Nanobody edits at the surface of a bacterial nucleotidyltransferase domain

The surface this binder covered was a stretch of helix, a neighbouring strand and the loops beside them. It belonged to our target, a bacterial polymerase beta nucleotidyltransferase domain-containing protein. All the structures and binding outcomes here were computed, not measured.

Target sequence: MRYRQTVLEREDEFMVKQYAMKALKKLRELLVRNFPEYVDRVILYGSQIDGKSKDYSDYDILVILKKPYDWKLKNEIYDKTWEIDFEYDILTDIRLISDYELETVKGKQSFISDALERGIVL

Starting nanobody: QVQLQESGGGLVQAGGSLRLSCAASGRLSDFYNVGWFRQAPGKEREFVAAIRWSDGRTKYVDSVKGRFTISRDNSKNTVYLEMNSLKPEDTAVYYCGAKDPGGSTGVSAEDYDYWGQGTQVTVSS

Here is the predicted structure of the unmutated complex.
């Protein structure tokens, strides 16, 4: 009885994750296509992996860039991510970090470690 | 500095409609997005809807999809929330919020930089 109920709960979560994963893979494809000189990795992390979130549609995404970036590029990347959120009717929370910044104090933040160690590379 | 002012709240019976407005003293086009949030007594302020000023794309929390519509009017520097098929659980103080482009793309209340004073919406059964 207990295992059957757990399986049913996982099937519902699996179906939601499958739709979201399709959207997030499209997000990764869109970013690589539009910013091929900048995008290194796109990583899903945070509470959606552990199933502990108030908002089941809010997906934490870390985008790692090969090069330093300025405000204008950040906005262009964010605009592209909004296209995916709109088209697939999901909510993402996008954060950027460059390879250079990974070597600084910014790279020591706990969410960076979580993404690099436990995240799903898309 | 932007000052946001909500209006249009009130008392309405279940199934009814209201239209909220958010007027701003500064250009709303300068923000990443503008959104509506709500806070019921004893609860945290929660996301309702957001619109990106540059292209008009929208986001909604699941509980309001199909019932609420966020829109903008560039000439009036104003954001609207059209609320239809209202339910008693929609009762809350509704806030307009604006988000600077510098942070993440998230829609949590803690990510927003500027807030209005709120307008009360009460839906009676």

Numbering runs sequentially along each chain, with no antibody scheme. Each edit was made on the running best, initially the starting nanobody, which could not be placed reliably on the target.

We began with K59H, at a CDR2 lysine whose partners were therefore unknown. Once it was introduced, the predicted interaction weakened. The placement remained uncertain, so no contact explained the loss.

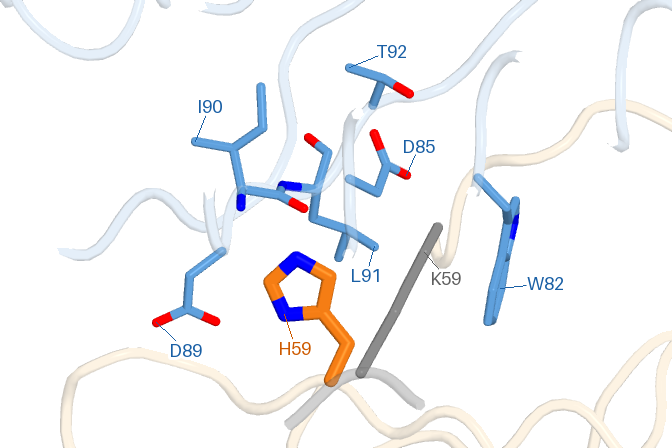
K59H near target W82, D85 and L91, with the old side chain gray, the new one orange and target residues blue. The close-ups each come from a single predicted structure, whose polar contacts are dashed; the text goes by what most predictions agree on, which may be fewer bonds.

Next came S108D, at a CDR3 serine with no assignable contacts. This was likely a binder on par with the running best. It still had no settled position, and serine stayed.

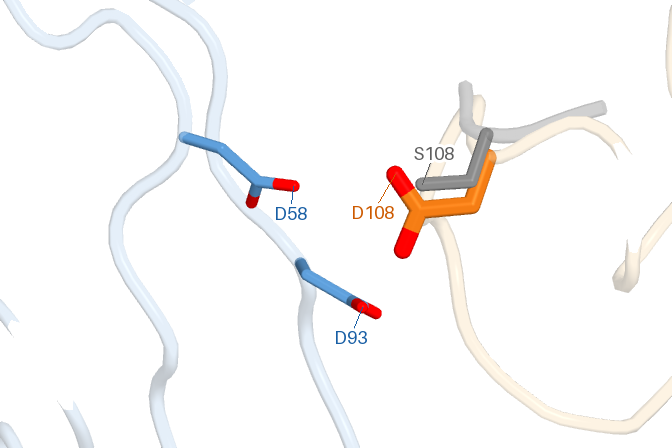
S108D near target D58 and D93.

K59E returned to the unplaced CDR2 lysine and reversed its charge. The change decreased predicted affinity. Again there was no dependable pose, but the losses with both histidine and glutamate suggested that lysine's positive charge or reach was useful.

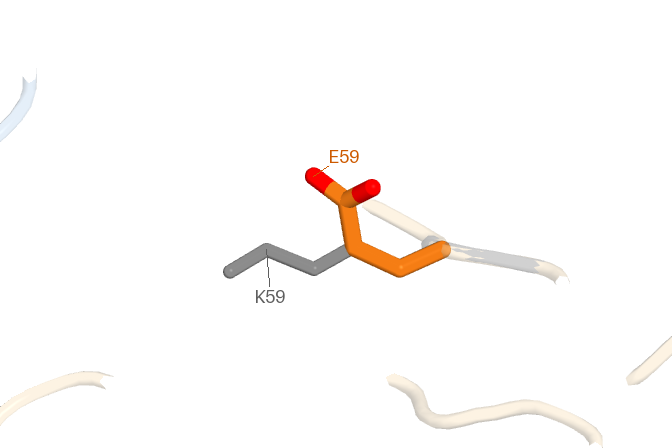
K59E, with the old binder laid onto the new pose and no target residue close enough to draw.

T58Y replaced the neighbouring CDR2 threonine, also without defined partners. With it in place, computed binding stayed about level. The tyrosine rested against target F86, but that aromatic contact brought no clear gain, and the edit was left behind.

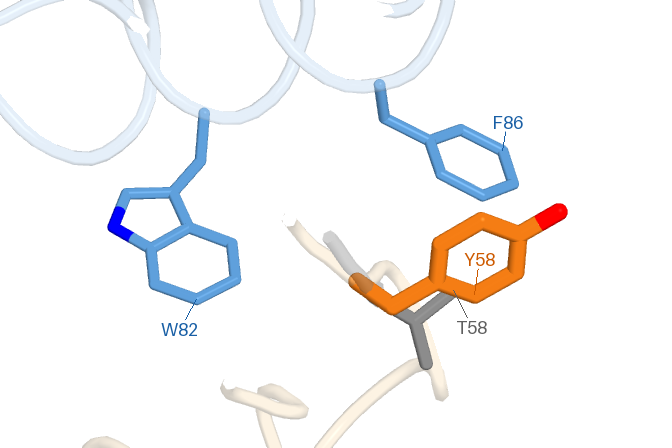
T58Y near target W82 and F86.

A50G removed the methyl group of a CDR2 alanine whose contacts were likewise unknown. Once it was introduced, the modelled interaction weakened. Glycine may have loosened the base of the loop, though there was no reliable complex to support that idea.

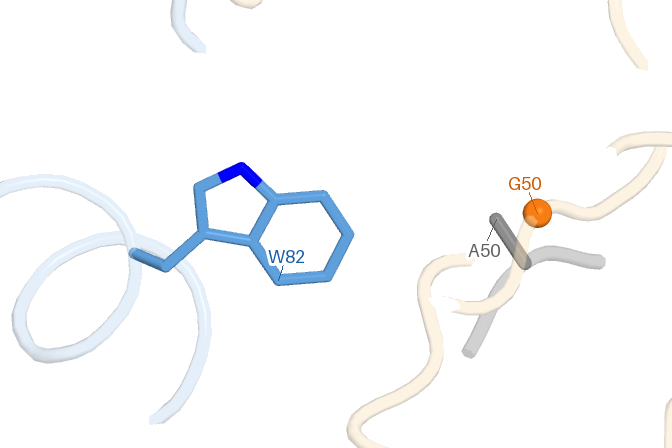
A50G near target W82.

Still on the starting design, P101V replaced a CDR3 proline with no established partner. The result was likely a far better binder, and it became the running best. The nanobody now had a well-defined pose, with V101 against target W71. Valine offers a nonpolar surface that suits tryptophan, and removing proline's ring may also have freed the loop to fit. This round could not separate the two effects.

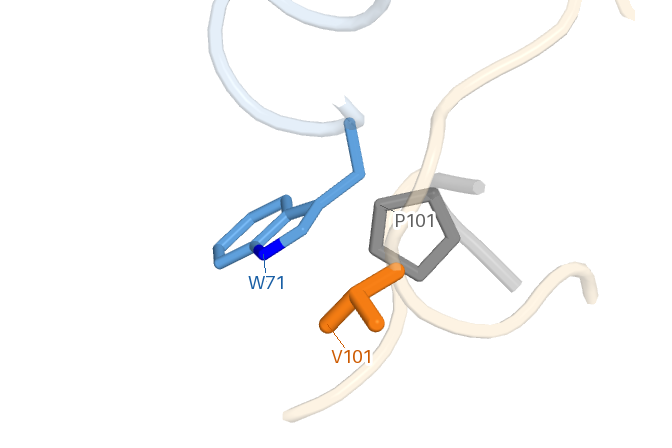
P101V near target W71, with the old binder laid onto the new pose.

With V101 carried forward, G106R changed a CDR3 glycine that grazed target W82. It sharply decreased predicted affinity. The binder could no longer be placed with confidence, perhaps because arginine was too bulky or the loop needed a bend that glycine allows.

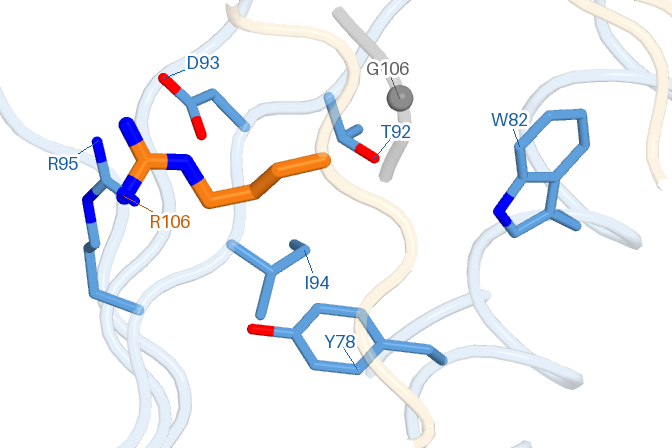
G106R laid onto the earlier design's pose, near target Y78, W82, D93 and R95.

G102N altered another CDR3 glycine, whose backbone hydrogen-bonded to target N75. With it in place, computed binding fell steeply. The asparagine only brushed target K74. Binder G103 found target Y78 and binder S104 found target D93 and R95, but binder Y32 lost its hold on target N75 and D79. The loop seemed to have rearranged at the expense of CDR1.

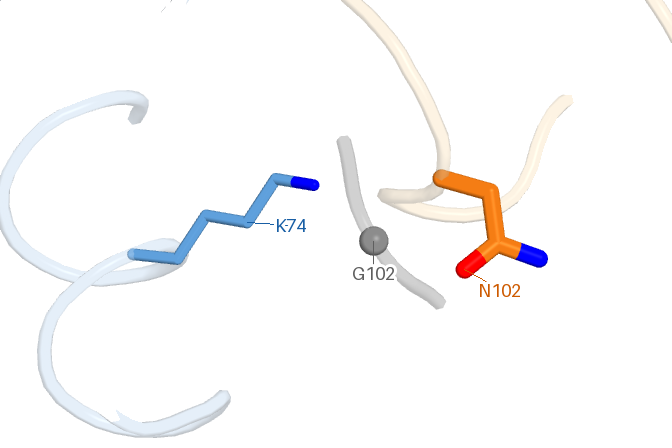
G102N near target K74, with the old binder laid onto the new pose.

In CDR1, N33I replaced an asparagine lying against target W82. Once it was introduced, the predicted interaction weakened. Isoleucine still met W82, but neighbouring binder Y32 lost its packing with target N75 and Y78 and its hydrogen bond to the backbone of target D79. The branched side chain probably displaced the tyrosine.

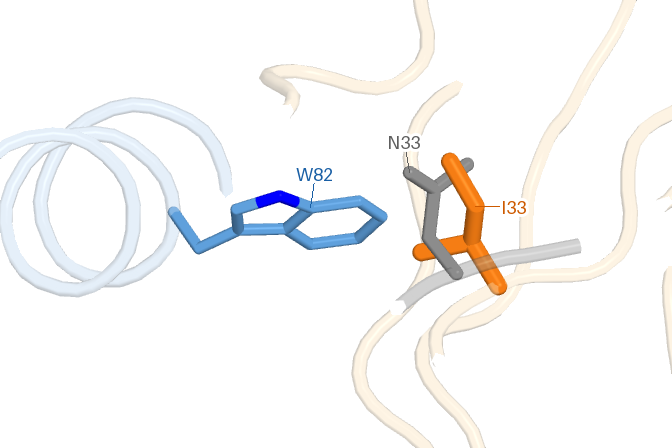
N33I near target W82.

S108T added a methyl group to the CDR3 serine, which in this pose hydrogen-bonded to target D93. This was likely a far poorer binder than the running best. Threonine scarcely reached D93, and although the backbone of binder T105 gained a bond to target W82, binder Y32 again lost contacts along the helix. Branching may have disturbed the seated loop. The earlier, neutral aspartate was a weak comparison, having been tried before any pose was established.

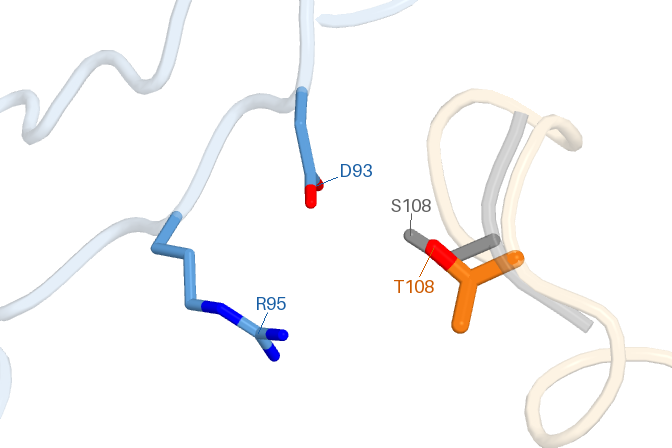
S108T near target D93 and R95.

I51T made a CDR2 residue smaller and more polar, where isoleucine had only skimmed target W82. The change left predicted affinity essentially unaltered and was not kept. Threonine made the same glancing contact, and binder A50 came away from W82 at no evident cost. Both positions appeared peripheral to the interface.

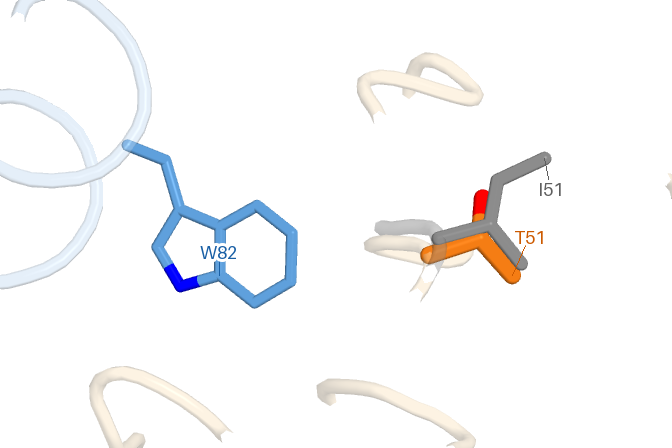
I51T near target W82.

Y32F removed the hydroxyl of the CDR1 tyrosine. That residue lay against target N75, Y78 and W82, and hydrogen-bonded to the backbone of Y78 and D79 and to the D79 side chain. With phenylalanine in place, modelled binding fell a long way. The ring kept only W82, the pose shifted, and binder A50 and T105 lost contact with target W82 and T92, respectively. The hydroxyl's bonds probably held the binder in register on the helix.

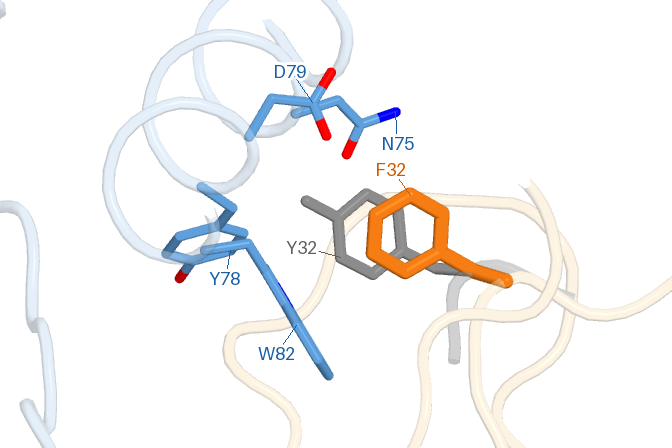
Y32F near target N75, Y78, D79 and W82.

T105G stripped the side chain from a CDR3 threonine that nestled among target Y78, T92, D93 and I94 and hydrogen-bonded to the T92 backbone. Once it was introduced, the predicted interaction weakened greatly. The glycine backbone bonded to target Y78 and the backbone of I94, while binder G103 and S104 lost their backbone bonds to target N75 and W82. The new bonds apparently could not replace a side chain bridging helix and strand.

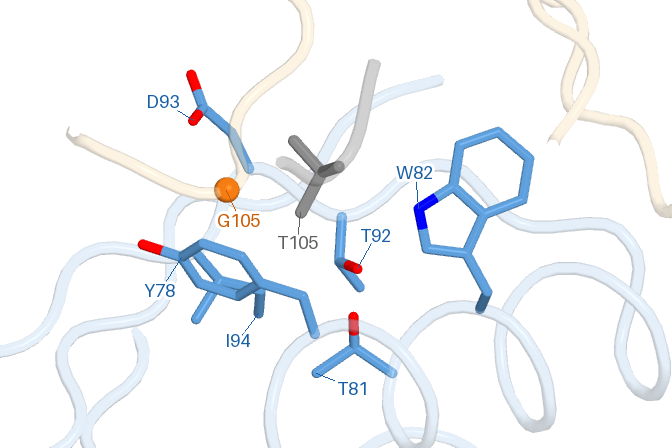
T105G near target Y78, W82, T92, D93 and I94.

R52K exchanged one positive residue for another in CDR2, where arginine lay against target D79 and W82 and formed a salt bridge with D79. This was likely a better binder, and it became the running best. Lysine kept those same contacts, while binder A50 came off W82. Its smaller charged end may have fitted more comfortably, but the contacts alone did not explain the gain.

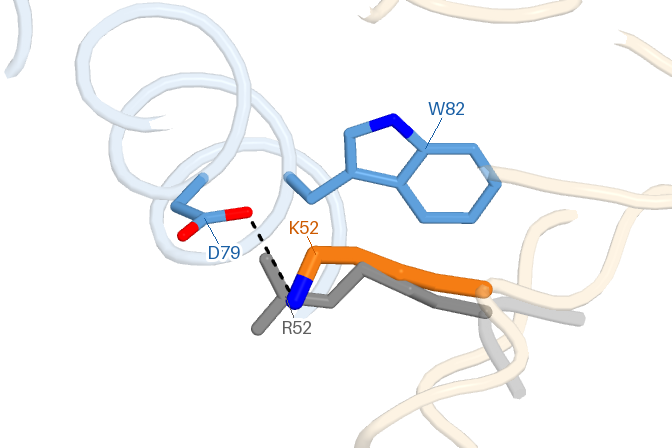
R52K near target D79 and W82.

With K52 and V101 both carried forward, E110Y replaced a CDR3 glutamate that formed a salt bridge with target R95. The change did not appreciably alter predicted affinity, and glutamate stayed. Tyrosine found no lasting partner, suggesting that this bridge was dispensable, as charge pairs exposed to water often are.

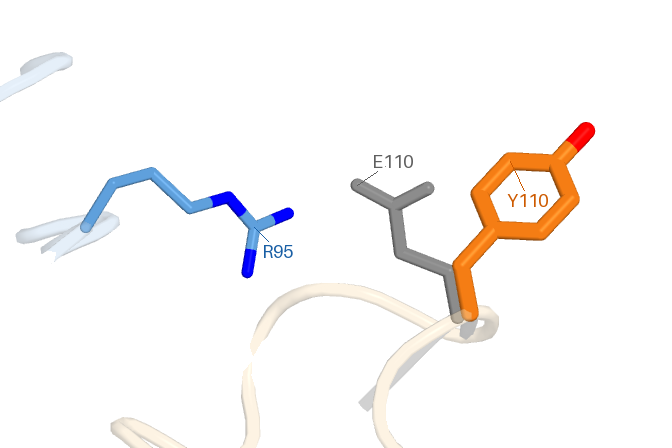
E110Y near target R95.

Y32N put a short polar side chain in place of the CDR1 tyrosine, which still engaged target N75, Y78, D79 and W82. With it in place, computed binding fell. Asparagine made only faint contact with W82, while binder V101 lost target W71 and binder G102 lost its bond to target N75. Taken with phenylalanine, this suggested that the site needed both the ring and the hydroxyl at its tip.

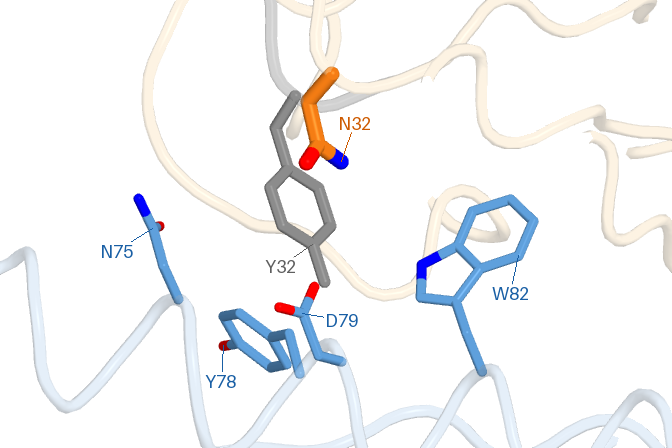
Y32N near target N75, Y78, D79 and W82.

I51V shortened the CDR2 isoleucine at the fringe of target W82. Once it was introduced, the predicted interaction persisted much as before, and the edit was not adopted. Valine, like threonine, just grazed W82, consistent with a position that contributed little directly.

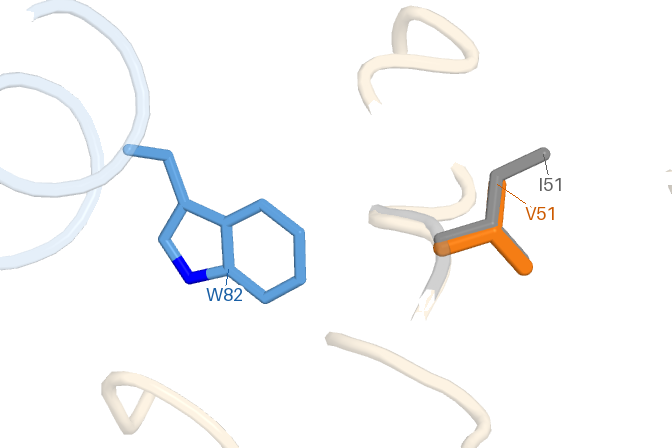
I51V near target W82.

G103W put a large aromatic residue at a CDR3 glycine whose backbone bonded to target N75. This was likely a far poorer binder than the running best. Tryptophan lay against target R95, Q109 and F111, and its backbone bonded to target Y78 and the L96 backbone. Binder V101 moved from target W71 to K74 and Y78, binder S104 swapped its bond from target W82 to Y78, and binder G102 lost target N75. The fresh contacts seemed to come at the price of the loop's original fit.

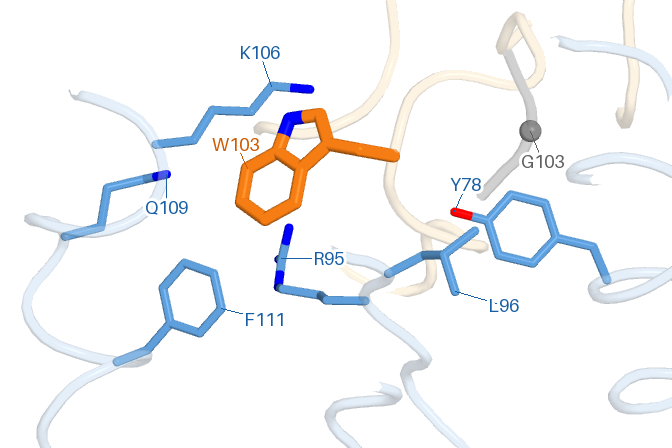
G103W near target Y78, R95, L96, Q109 and F111, with the old binder laid onto the new pose.

So the best design overall carried P101V and R52K. It was predicted to bind far better than the start, with a confidently modelled interface.

Final sequence: QVQLQESGGGLVQAGGSLRLSCAASGRLSDFYNVGWFRQAPGKEREFVAAIKWSDGRTKYVDSVKGRFTISRDNSKNTVYLEMNSLKPEDTAVYYCGAKDVGGSTGVSAEDYDYWGQGTQVTVSS

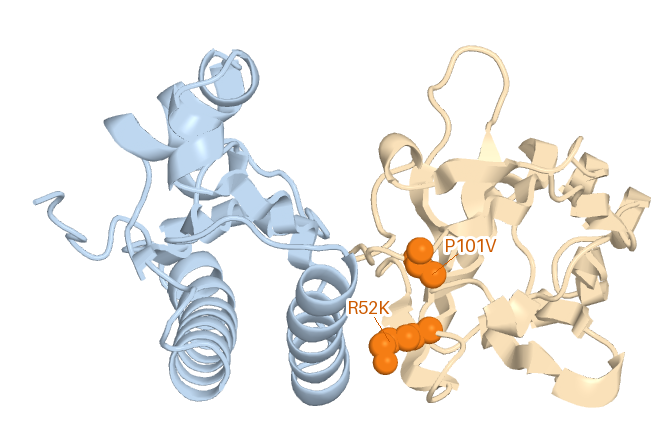
The whole final complex, with the target pale blue, the binder pale orange and the side chains changed by P101V and R52K as orange spheres.

What, then, did this target want from a binder? Along the helix, the predictions favored tyrosine at binder position 32, with its ring against target N75, Y78 and W82 and its hydroxyl able to bond with D79. They preferred valine to proline at 101, beside target W71, lysine to arginine at 52, beside target D79, and asparagine to isoleucine at 33, beside target W82. Further along, binder K59 paired with target D85, which may explain the early preference for lysine there. Binder K65 paired with target D89, binder R57 lay along target W82, E83 and F86, and binder F47 and V107 met target L91, though no edit tested those positions.

In CDR3, the predictions favored threonine at 105, between the target's helix and strand, glycine at 102, 103 and 106, and serine over threonine at 108, although its bond to target D93 was not among the final contacts. Binder positions 51 and 110 tolerated the substitutions tried. The changes to avoid were side chains on those glycines, removal of the side chain at 105, and anything that unseated Y32, because new contacts elsewhere repeatedly failed to make up the predicted loss.